Designing a small binder for YezG

The surface in play on YezG, a bacterial immunity protein, is stitched together from strands, loops and short stretches of helix. Acidic side chains line much of it, interspersed with hydrophobic ones, and a 90-residue minibinder with three helices lies across it.

Target sequence: MQDLYQLIGEKLNDIIPGEWTKIYLYAEVLDDSTMVLFHFRTPENNQIIYSQDIPSHYNVSKDIFKTLLRELRELFEELRTEHRNNNDDVWTNLTLTLDRSGEFQLDYNYDDILASELDGYERIAIWEYKNLGILPEDEDDKEFVISYLGL

Starting binder: ETELEYRLRRIMRRLDRLLERIRREEEEEEDDDDFDDEEIAGRAGLFELAETLKNHRSMSPAELAQLLKRVDRAMFYYLFGRPPAWFRRR

Structure prediction before any mutation:
């Protein structure tokens, strides 16, 4: 059996064109829907860069980025399939952190995303606050996070 | 503002921003580029959802709440991943 964790780390390194010191990744994997996004820190200015900004930030091909991101999503789909084949409960979302030393952590969450009272943007905004300490720039989304978390 | 009106306003704003981004991308694309079939279907599905959402005032609150969940799911997985089959097959 192939080590999916190693393949995920290699794919992340392929997607990010420059140097990075830490990666924070969120994924949702459902039966017929998958999403992945991540943020990463750079060594020169400790900047956090959002994965969707990679093409504009590094001036690289959107088509290449979309292809690499699709391949990354497929690895998470394969990971979920492996867990299902082992008769494990099936997670719906996860958080992955990876630092440049190779320290790797993967936390699974089993909540029923389809039954969630939170919409997709709300789930991401809450995740970003809890993992990165950042609030949305959009005022409506910011107000939601502040109210929801009691800040 | 009711909770449903609040959710409608936020989701419509997000959909409008996404559609604006899509239109801008179409203006920037080379005219001879082949379109990815899933990308084409996803864009068409989003525009159809936007047309349906324009009629929100004629919907019961329950119908609107369901539509907003469908719009959110379609936008979210289109933007960050792979949308559900019902959306892709439009």

Every structure and outcome here comes from a computer prediction, and none from an experiment. Each variant is built on the current lead, the best design so far, and compared with it. Swaps are always in the binder, and residues belong to the binder unless marked as the target's.

(1) R14A+R73A is predicted to destabilize the complex severely. R14, in helix 1, forms salt bridges with the target's D119 and D141 and lies against its Y121. R73, in helix 3, pairs with the target's D32, hydrogen-bonds to its S33 and touches its L114. Alanine offers neither charge nor reach, and the binder can no longer be placed reliably. Either loss could be responsible.

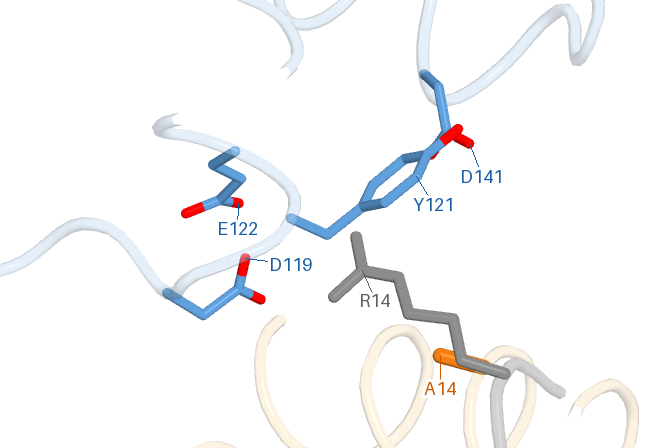
R14A near the target's D119, Y121, E122 and D141, with the old side chain gray, the new one orange and target residues blue. In every panel, a dashed line is a polar contact in that particular model; the text counts only contacts that most of the models share.

(2) M12E+L79N ranks about level with the current lead. Position 12, in helix 1, has no lasting target contact either way. In helix 3, L79 only grazes the target's Q52 and Y121, while asparagine makes a backbone hydrogen bond with that Q52. Meanwhile Y6 loses its bond to the backbone of the target's D140. The starting design stays.

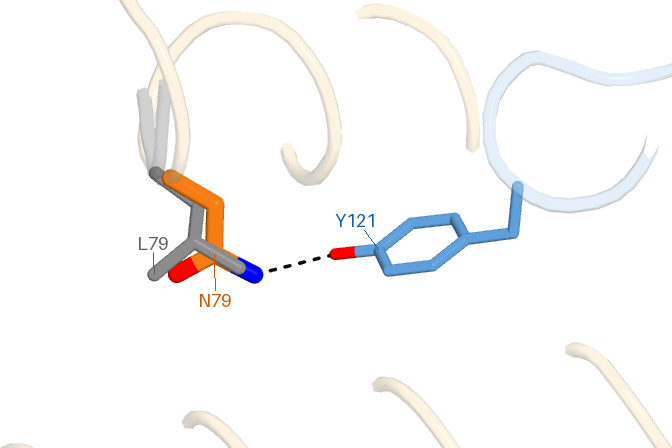
L79N beside the target's Y121.

(3) Y6Q+D72S is expected to hurt badly. In helix 1, glutamine drops Y6's hydrogen bond to the target's D140. In helix 3, serine replaces a like-charge encounter with the target's D119 by a hydrogen bond, which sounds attractive, but gives up D72's bond to the backbone of the target's G120. R10 also loses contacts. Since variant 2 tolerates losing the Y6 bond, D72 is the likelier cause.

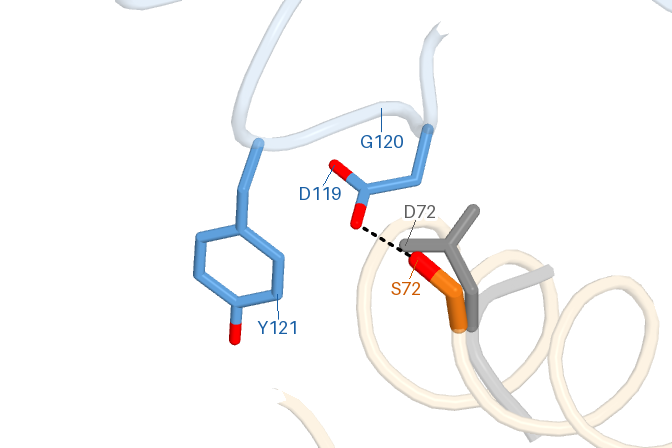
D72S with the target's D119, G120 and Y121.

(4) For R9Q+R10K, the predicted effect is negative. Both sit in helix 1, where R9 pairs with the target's D140, and R10 bridges its E122 and D141 while resting on its F144. Glutamine makes no stable contact, and lysine keeps only the bridge to the target's E122. A thinner network over this acidic patch plausibly explains the decline.

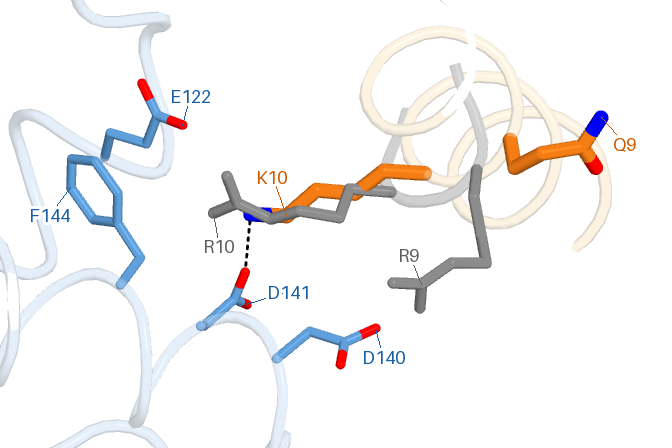
R9Q and R10K facing the target's E122, D140, D141 and F144.

(5) L79V+P83A makes little difference to the score. Valine in helix 3 skims the target's Q52 and Y121 as leucine does, and alanine in the following loop brushes its D32 as proline does. With so little at stake at either position, the current lead stands.

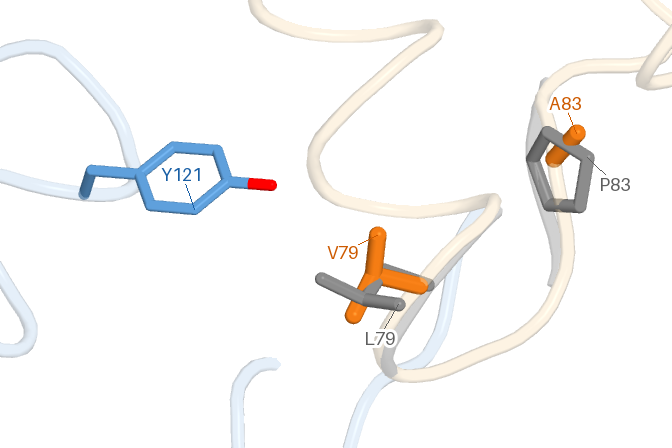
L79V and P83A, shown with the target's Y121.

(6) E29A+A74G ranks higher and becomes the current lead. Neither position 29, in a loop, nor 74, in helix 3, holds a contact with the target before or after, and Y6's hydrogen bond disappears. The contacts do not explain this gain.

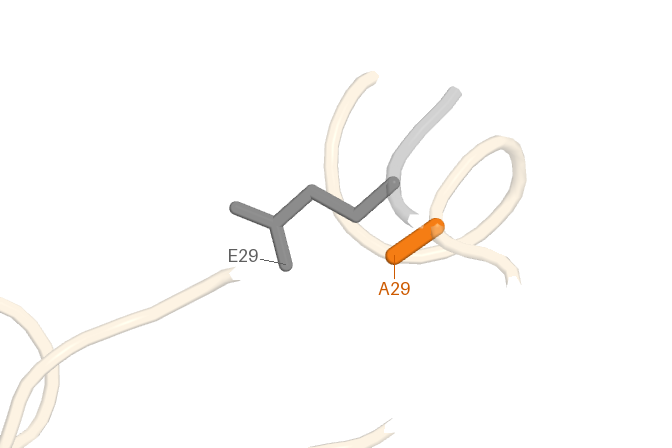
E29A, with no target residue near enough to draw.

(7) F76N+R82V is far inferior by the score. F76, in helix 3, nestles among the target's E28, M35, G120, Y121 and I124, whereas the small, polar asparagine reaches only its G120. In the loop, R82 makes a backbone-to-backbone hydrogen bond with the target's T34 and a salt bridge with its E77, and valine keeps neither. Lost hydrophobic packing and a loosened loop probably both count.

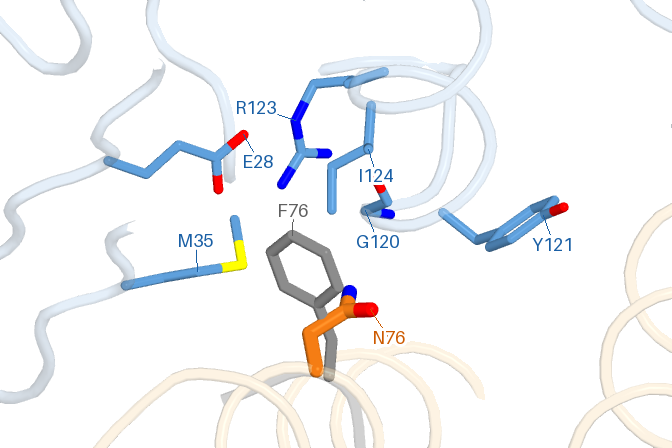
F76N among the target's E28, M35, G120, Y121, R123 and I124.

(8) L79E+A85K is predicted to stabilize the complex, and both swaps carry forward. Where leucine in helix 3 only grazes the target's Y121, glutamate lies against it and hydrogen-bonds to it, a natural role for a carboxylate beside a tyrosine. K85, in the loop, adds just a faint touch on the target's D32. Nearby, Y77 gains the target's L30, F80 trades its L37 for its Y121, and R73 loses its S33. E79 looks the likelier contributor.

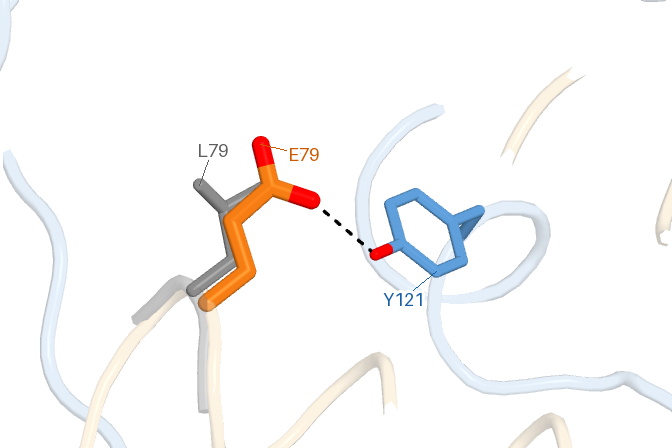
L79E next to the target's Y121.

(9) R17H+R73F ranks lower. In helix 1, histidine, shorter and mostly uncharged, loses R17's salt bridge to the target's D138. In helix 3, phenylalanine gives up R73's bridge to the target's D32 and settles against its L30, S33 and L114. The new packing may not make up for the combined loss of charge.

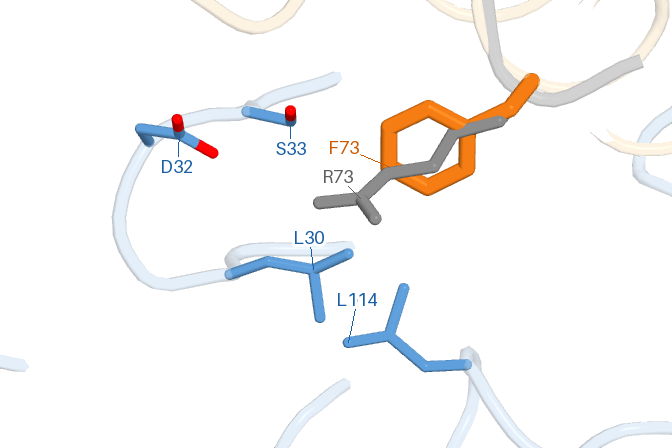
R73F with the target's L30, D32, S33 and L114.

(10) The predicted effect of Y77Q+P83E is strongly negative. Y77, in helix 3, hydrogen-bonds to the target's E28 and spreads its ring over the target's L30, S33, T34 and M35. Glutamine retains only a glancing touch on that S33. In the loop, E83 loses proline's marginal contacts, and R82's backbone bond goes too. The missing ring is the obvious suspect, though a new negative charge near the target's D32 could add to the cost.

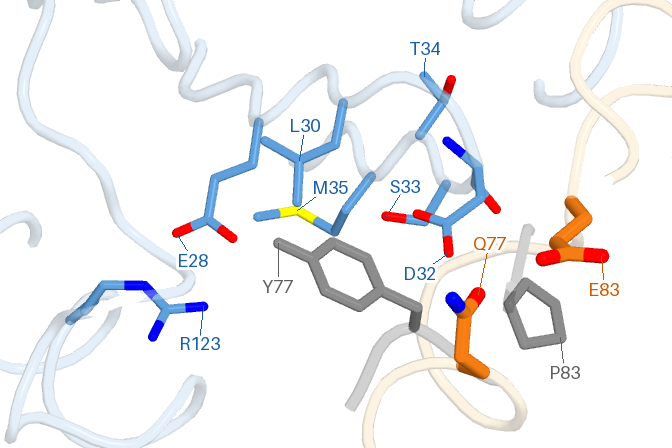
Y77Q and P83E near the target's E28, L30, D32, S33, T34, M35 and R123.

(11) R73Q+M75H, both in helix 3, is expected to hurt. Glutamine still leans on the target's L114 but cannot form R73's salt bridge with its D32. Histidine keeps methionine's contact with the target's Y121 and adds a hydrogen bond to it. Evidently an extra bond does not guarantee a better design, and either swap could carry the cost.

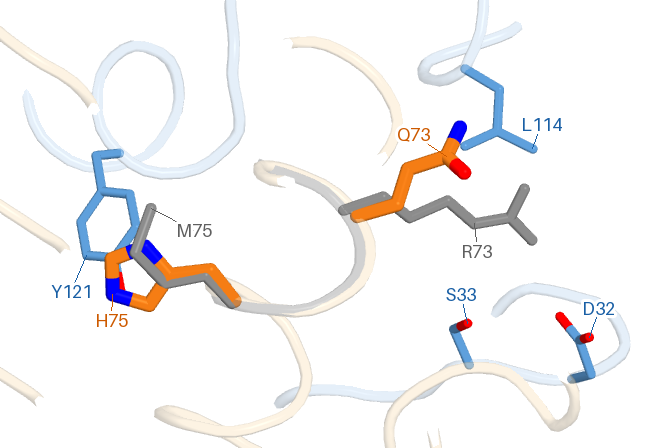
R73Q and M75H with the target's D32, S33, L114 and Y121.

(12) Y6M+P83I is inferior by the score. In the current lead, Y6 in helix 1 just brushes the target's D140 and F144, and P83 in the loop its D32 and S33. Neither replacement holds a contact. These losses look minor, so the cause may be indirect: Y77 slips off the target's L30, and E79 no longer rests against its Y121.

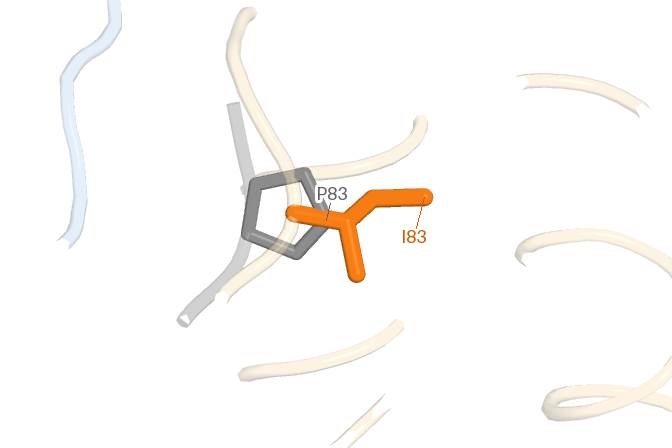
P83I, with no target residue within drawing range.

(13) L49I+K85A leaves the ranking essentially unchanged, so the current lead keeps L49 and K85. Position 49, in helix 2, stays clear of the target, and the loop's position 85 skims the target's D32 as either residue. That the lysine can go at no evident cost supports E79 as the useful half of variant 8.

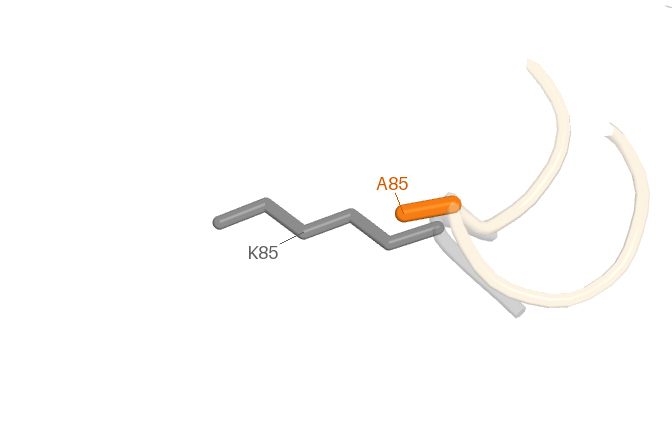
K85A, with no target residue close enough to show.

(14) R13K+L67F is expected to help and takes over as the current lead. In helix 1, lysine preserves arginine's salt bridges to the target's D138 and D140 and also packs against that D138, while R17 lets go of it. Position 67, in helix 3, stays off the target. Farther along helix 1, the binder's E25 and E28 gain salt bridges to the target's K66 and K62, although R43 now meets a like charge in that K66. Broader charge pairing may explain the gain, but neither swap can claim it alone.

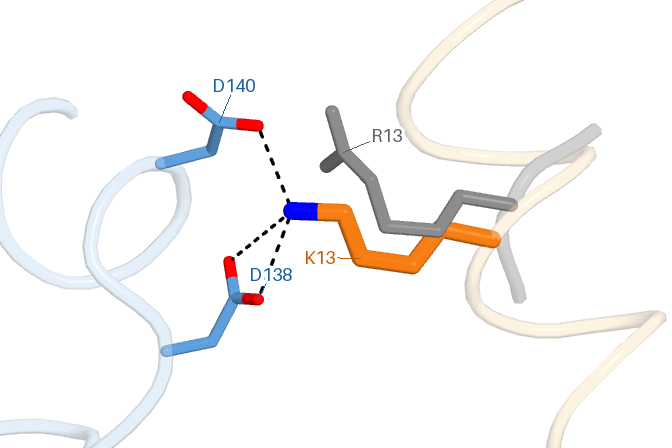
R13K facing the target's D138 and D140.

(15) The predicted effect of R10M+D16A is roughly neutral, and it is not adopted. In helix 1, methionine loses R10's bridges to the target's E122 and D141 and touches only its D140, while position 16 has no steady contact as either residue. R10 thus seems less essential than it looks, which points toward R9 in variant 4. Removing D16 may also compensate by preserving the helix's net charge.

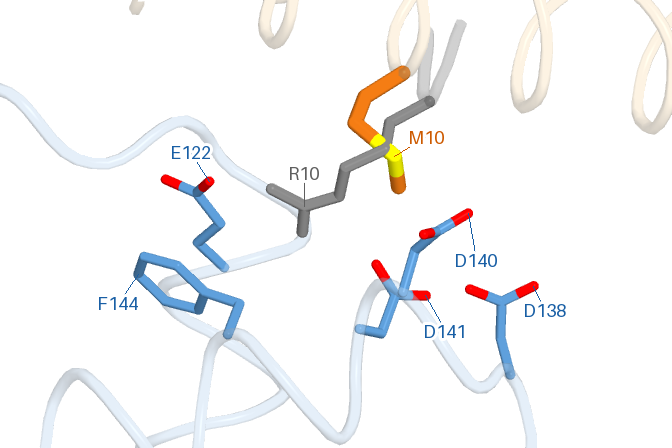
R10M near the target's E122, D138, D140, D141 and F144.

(16) Q66A+R73F, both in helix 3, scores about the same, and the current lead remains. Position 66 stays out of contact. Phenylalanine exchanges R73's polar links to the target's D32 and S33 for hydrophobic contact with its L30 and L114, and K85 picks up a backbone hydrogen bond with that D32. This tolerance hints that R17H is the costly swap in variant 9, though the surrounding design differs.

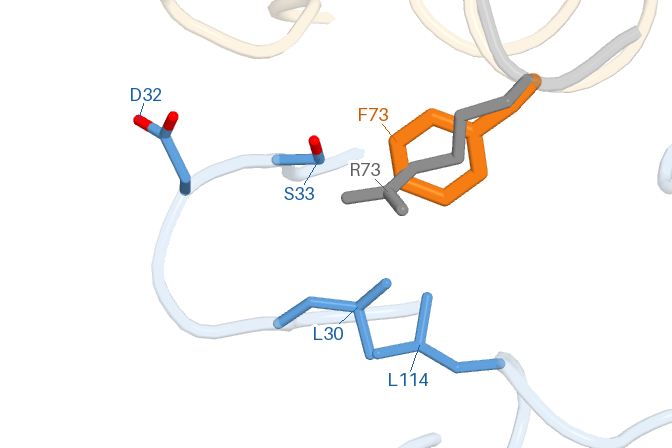
R73F beside the target's L30, D32, S33 and L114.

The best design overall is variant 14, carrying R13K+E29A+L67F+A74G+L79E+A85K. It ranks far higher than the start, and its interface is predicted with confidence.

Final binder: ETELEYRLRRIMKRLDRLLERIRREEEEAEDDDDFDDEEIAGRAGLFELAETLKNHRSMSPAELAQFLKRVDRGMFYYEFGRPPKWFRRR

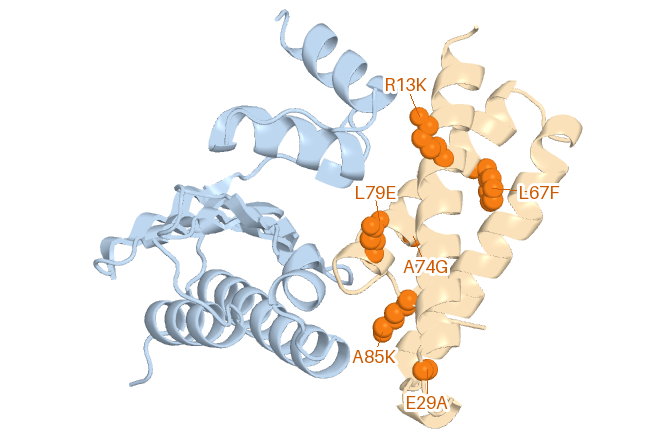
The final complex, with the target pale blue, the binder pale orange and side chains that differ from the start as orange spheres.

The predictions favor a binder that combines aromatic packing with positive charge. Helix 3 should keep F76, Y77 and F80 over the patch around the target's M35, Y121 and I124, although F80 is never swapped here. Beside them, the models favor glutamate at 79 for the target's Y121, aspartate at 72 for the backbone of its G120, and R82 to tie the loop to its T34 and E77.

Helix 1 should present long, basic side chains, particularly at 9, 13 and 14, to the target's D119, D138, D140 and D141, with glutamates at 25 and 28 for its K66 and K62. Position 10 can tolerate methionine, and 73 takes arginine or, in one setting, phenylalanine.

Because all swaps come in pairs, the cautions are inferences: avoid replacing the rings at 76 and 77 with smaller polar groups, stripping several basic residues at once, or removing D72 merely because it sits near a like charge.